# A nanobody interface with an *Aeropyrum* ABM domain-containing protein

The target was an ABM domain-containing protein from *Aeropyrum*: MAFAIANYIRAETPEAFDKVIEAFTGRAGLVERMEGFRSLQVLANRDRLEVVVITVWESREHFERWVESREFEEAHKRARRRRLEGTTSEGVEYEVLDFTCRG

The starting nanobody, numbered sequentially along its chain, was: QVQLQESGGGLVQAGGSLRLSCAASEHNDSIELVGWFRQAPGKEREFVAAIDLYSGRTYYADSVKGRFTISRDNAKRTQYLQMSSLKPEDTAVYYCAAAHVNYRERLESNFRYWGQGTQVTVSS

Predicted structure:
């Protein structure tokens, strides 16, 4: 069953929001190399000071291997070192529904 | 492999206080949320409290708000649950838990690492 997770990153100030955006432009692309990875979208809404990071996976187990991986730990450590002060994050899990457009 | 070890459980009179501790065996930068669940006899395990290790934000079940306080000592890799104004309904096995993501729902299935549990018994 395909699995998605959305990480909602909220910033307290426009300055913190800009730092979150900057952090994503410099990323190494480690998640894209993981087995079962399907897609990554990073969405930004400046009026809400919110960034949403959505990853889609072949299964929940594939996502779990990612968060337990050395690659994930290294990426998370780098974000912590950059001190994304004034931000919070919250993850929400989704089942990916198989929809077809009317045609 | 992160291992969690609870301590501090015991028998206490209603209205009393108790502090639970949970220590992690090693540092792991990929763990973001740590917290506590509890399970009373014949009931499902339920969320009690959690703290986000990076933002410091805390979360509580409605049944314990104002009576329980979660805190964290990062240097010791230890979280604490200060329980006050204890009621017989708080009697349960309390489990320490940790997750890689700060999940909104705080479901049991969202937590990857678990301690063995410590018994808290509140007498009338």

All structures and binding outcomes were computed predictions, not measurements.

## CDR3 and the target's strands

The first variant was V101I+L107R. In the binder's CDR3, V101 rested on target I5, while L107 had no steady partner. With these substitutions, the binder was predicted to bind more avidly, and it became the working design. I101 reached the target's helical F63, V67 and F72, and R107 formed a salt bridge with target E93. Either gain may have outweighed the hydrogen bonds lost at binder E32 and Y54.

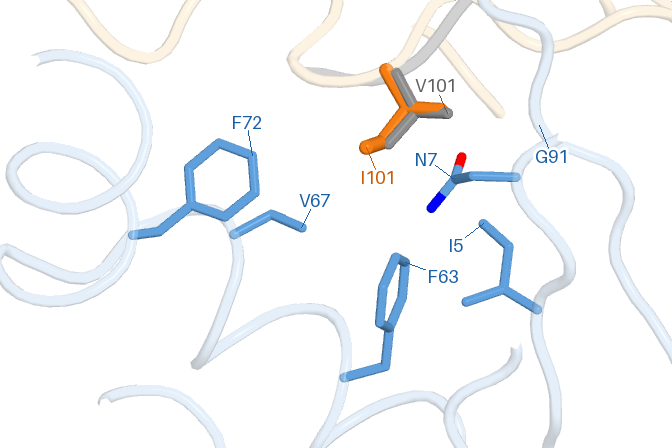
V101I near target I5, F63, V67 and F72, with the old side chain gray, the new one orange and target residues blue. Here and below, any dashes link polar atoms that lie close in one sampled model; the text counts only contacts that most of the models share.

Y103E+R104H replaced a tyrosine lying against target E93 and an arginine that bridged to target E90, touched V92 and paired backbones with G91. This was a large predicted downgrade to binding. The variant could not be placed reliably, perhaps because it added an acid and removed a positive charge beside an acidic strand.

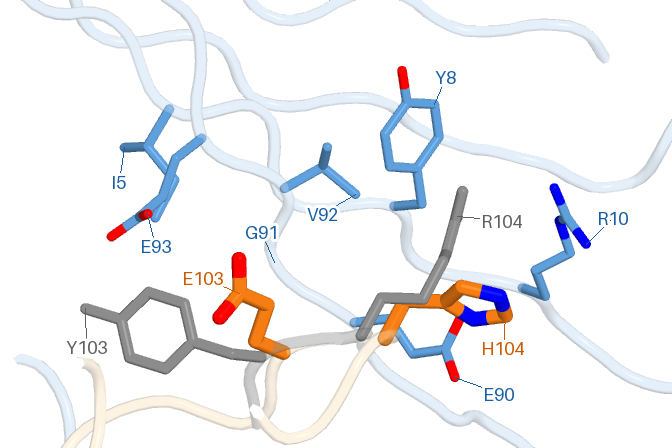
Y103E+R104H laid onto the earlier pose, near target E90, G91, V92 and E93.

## CDR1, CDR2 and the helical face

S30G+Y54D altered CDR1 S30, which lay against target F72 and E73, and CDR2 Y54, which leaned on target R80. Relative to the working design, this variant probably bound better in the model, and it was carried forward. D54 hydrogen-bonded to target H76 and formed salt bridges with R80 and R83. G30 only grazed the helix, while binder D29 gained a backbone hydrogen bond to H76. Smaller side chains may have let both loops settle more comfortably.

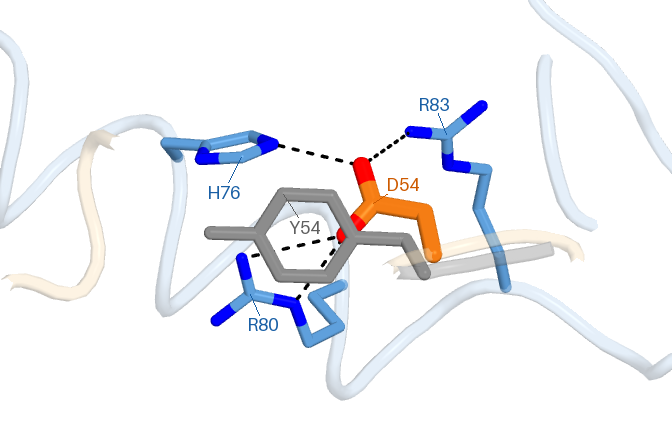
Y54D beside target H76, R80 and R83.

D54P+Y103L replaced that aspartate and the tyrosine then touching target I5 and E93. In silico, affinity declined relative to the working design. P54 merely brushed target R83, and L103 contacted G91 and E93 but not I5. Proline's rigidity or the missing aromatic ring could have been responsible.

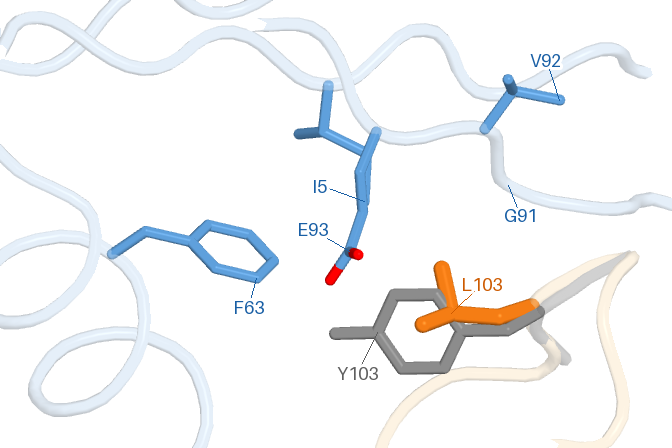
Y103L near target I5, G91 and E93.

In D29T+R112Y, the outgoing D29 had formed salt bridges with target K77 and R80 and backbone hydrogen bonds with E73, H76 and R80, while R112 had bridged to target E68. With this pair, the binder was expected to bind far less avidly. T29 kept only a hydrogen bond to E73 and contact with K77, and Y112 lay against V67 and E68. Losing polar anchors in both loops at once was the likely cause.

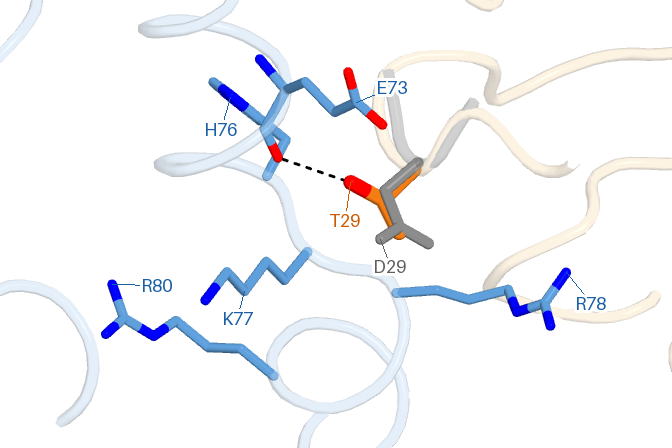
D29T beside target E73, H76, K77 and R80.

## The hydrophobic patch and its polar borders

Y103W+N110Q enlarged the ring that contacted target I5 and E93 and lengthened an asparagine that only skimmed R60 and E93. The pair was a predicted upgrade to binding and entered the working design. W103 spread across target I5, F63, G91, V92 and E93, and Q110 hydrogen-bonded to E93. Broader hydrophobic coverage and longer polar reach plausibly compensated for binder I101 leaving target V67 and F72.

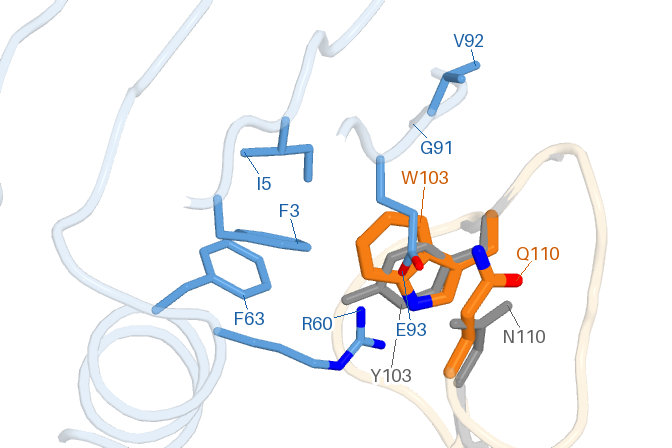
Y103W+N110Q among target I5, F63, G91, V92 and E93.

G30W+N102Y placed rings at G30, which grazed the target helix, and N102, which hydrogen-bonded to the backbone of target S89 and G91. Relative to the working design, modelled binding was probably far worse. No dependable pose emerged, suggesting that at least one site lacked room for such bulk.

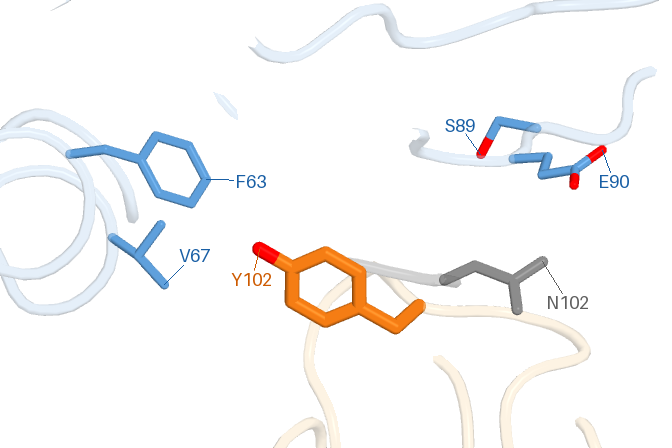
N102Y near target S89 and E90.

D29L+R57Q replaced the aspartate engaging target E73, H76, K77 and R80, and a CDR2 arginine resting on target T88. Computed affinity fell below that of the working design. L29 still touched E73 and K77 but lost the bonds to H76 and R80 and the bridge to K77, while Q57 found no lasting partner. Hydrophobic contact seemed a poor replacement for the polar network, though R57Q may have contributed.

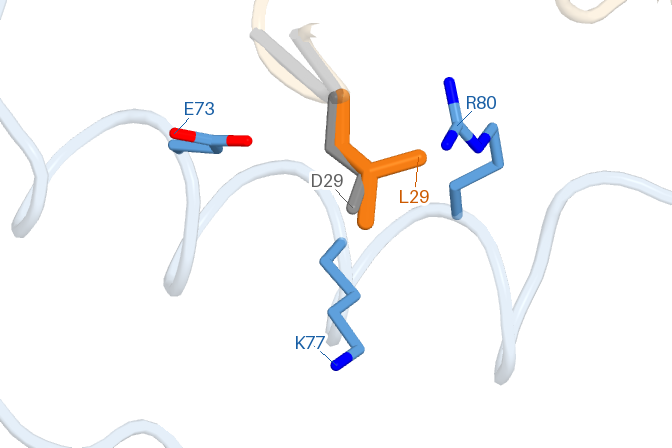
D29L beside target E73, K77 and R80.

H100E+R104N removed a histidine that hydrogen-bonded to the backbone of target V67 and touched E68 and F72, along with the arginine paired with target E90. With both substitutions, the binder was predicted to bind much less avidly. Its placement was uncertain. Repulsion from E68 and the loss of the E90 partner were both plausible causes.

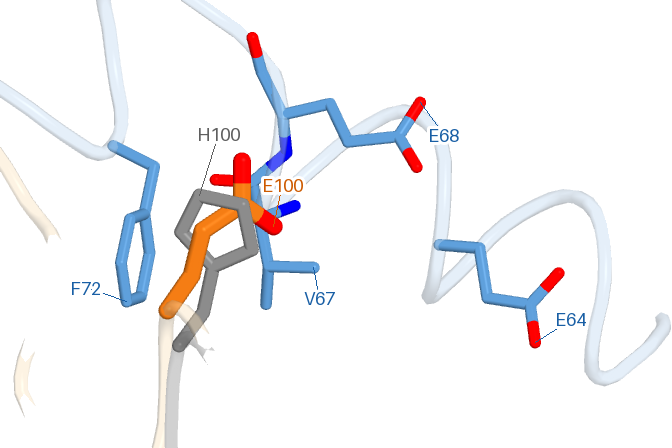
H100E laid onto the earlier pose, near target V67, E68 and F72.

H100L+E105Y changed the same histidine and a glutamate in faint contact with target E93. This amounted to a large downgrade in predicted binding, with no trustworthy pose. Leucine, like glutamate, would lack the ring and side-chain hydrogen-bond donor of H100, although neither variant isolated that position.

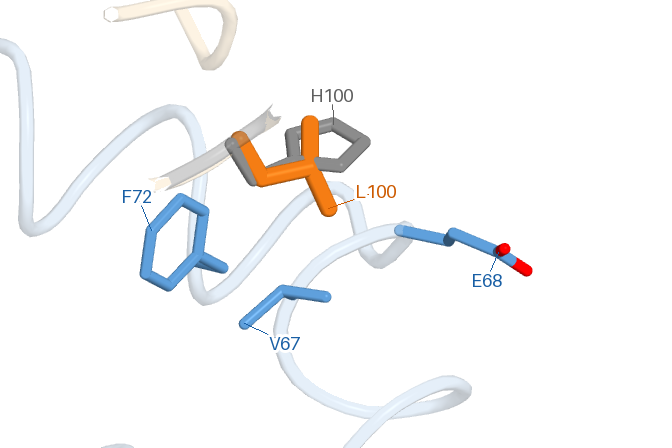
H100L laid onto the earlier pose, near target V67, E68 and F72.

## Charged contacts and loop margins

D29N+D54S neutralized the aspartate bridging to target K77 and R80 and the one bridging to R80 and R83. Relative to the working design, it probably bound about the same in the model, and it was not adopted. N29 retained the backbone hydrogen bonds to E73, H76 and R80, whereas S54 only brushed R80. The salt bridges thus appeared dispensable, and shape and hydrogen bonding may explain why asparagine fared better at position 29 than threonine or leucine.

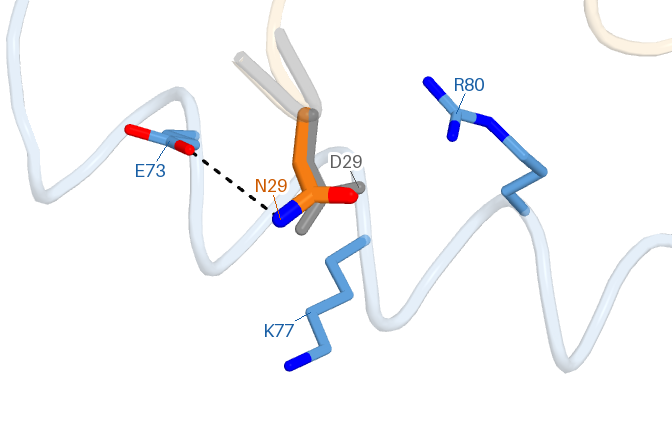
D29N beside target E73, K77 and R80.

S109K+Y113Q altered CDR3 residues that lightly touched target R60 and E68, respectively. In silico, affinity was on par with the working design, which was kept. K109 bridged to target E93 but also pressed against the like-charged R60, so the effects may have cancelled. Q113 remained peripheral.

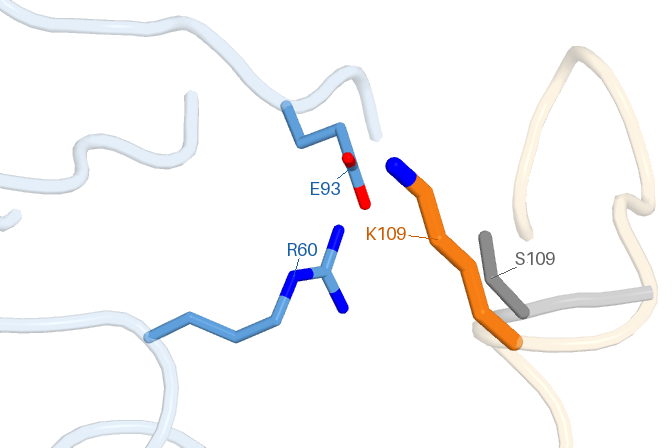
S109K near target R60 and E93.

W103K+Q110R exchanged the tryptophan covering target I5, F63 and G91 to E93, and the glutamine bonded to E93. With these substitutions, the binder was expected to bind far less avidly, and no convincing complex was obtained. Lysine probably suited the hydrophobic patch poorly, and R110 may have been repelled by target R60.

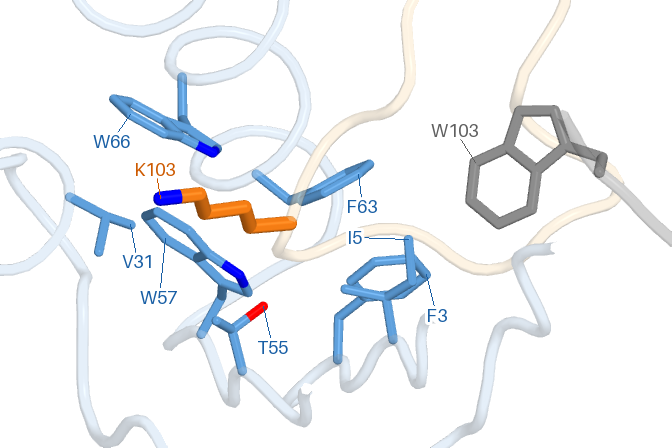
W103K laid onto the earlier pose, near target F3, I5 and F63.

H27K+G30P changed a CDR1 histidine grazing target E73 and the glycine grazing F72, E73 and H76. The result was a predicted downgrade to binding. K27 had no steady contact, and although P30 settled against F72 and E73, binder D29 lost its hold on E73. Proline may have shifted the loop.

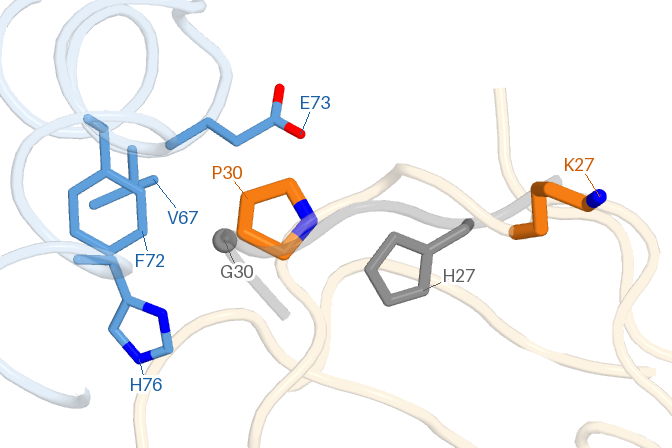
H27K+G30P near target F72, E73 and H76.

N28Y+S109L enlarged residues that only skimmed target E73 and R60, respectively. Relative to the working design, computed binding was probably far worse, and the pose was unresolved. The sparse original contacts did not explain so large a loss.

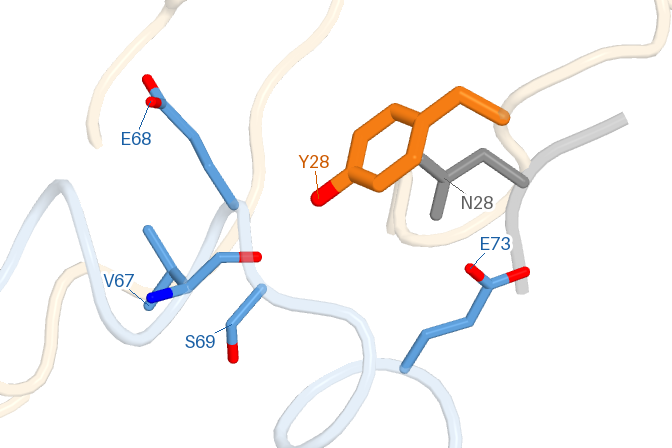
N28Y laid onto the earlier pose, near target E68, S69 and E73.

D54Q+N102F replaced the aspartate bound to target H76, R80 and R83 and the asparagine bonded to S89 and G91. Modelled affinity declined steeply. Q54 only brushed H76 and T87, while F102 touched E90 and kept the G91 backbone pairing but lost the S89 bond. Because serine had been tolerated at position 54 and the N102Y variant had also fared badly, the ring at 102 was the likelier, though unproven, cause.

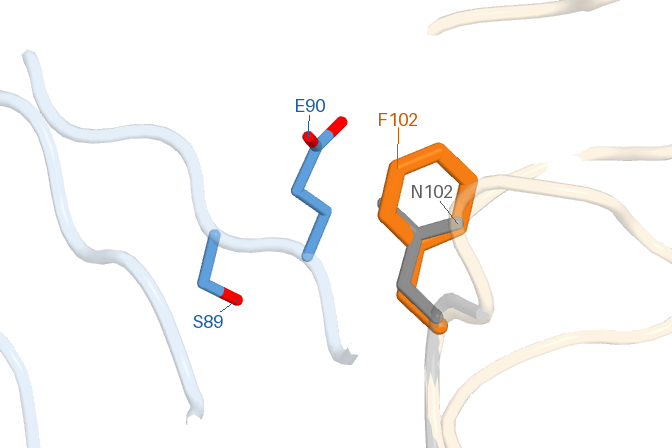
N102F beside target S89 and E90.

## The interface as a whole

The best design carried S30G+Y54D+V101I+Y103W+L107R+N110Q and was predicted to bind far better than the starting nanobody, with a confidently modelled interface.

Its sequence was: QVQLQESGGGLVQAGGSLRLSCAASEHNDGIELVGWFRQAPGKEREFVAAIDLDSGRTYYADSVKGRFTISRDNAKRTQYLQMSSLKPEDTAVYYCAAAHINWRERRESQFRYWGQGTQVTVSS

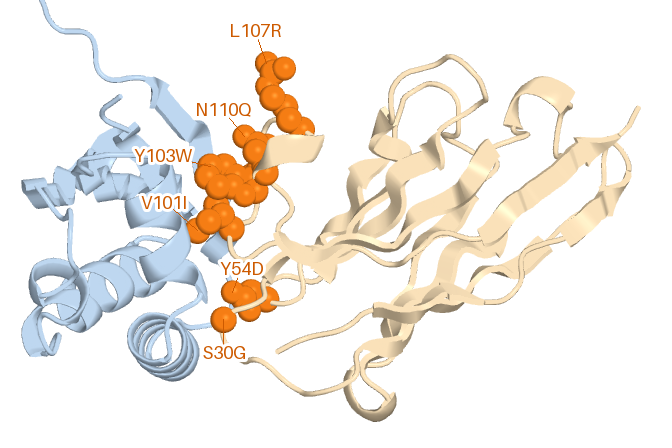
The final complex, with the target pale blue, the binder pale orange and side chains that differ from the start as orange spheres.

Since substitutions always came in pairs, preferences at single positions remained inferences. The predictions favored hydrophobic coverage of target I5 and F63, supplied by isoleucine at binder position 101 and tryptophan at 103. Along target S89 to E93, they favored backbone pairing with G91, asparagine at binder 102, arginine at 104 and glutamine at 110. Target V67, E68 and F72 suited binder H100, with R112 meeting the acidic E64 and E68. The helix from target E73 to R80 suited aspartate or asparagine at binder 29, glycine at 30 and a small polar residue at 54, with negative charge apparently optional.

The predictions disfavored aromatic rings at binder 102, charged residues or leucine at 103, replacement of H100 or R104, threonine or leucine at 29, proline at 30 or 54, and tryptophan at 30.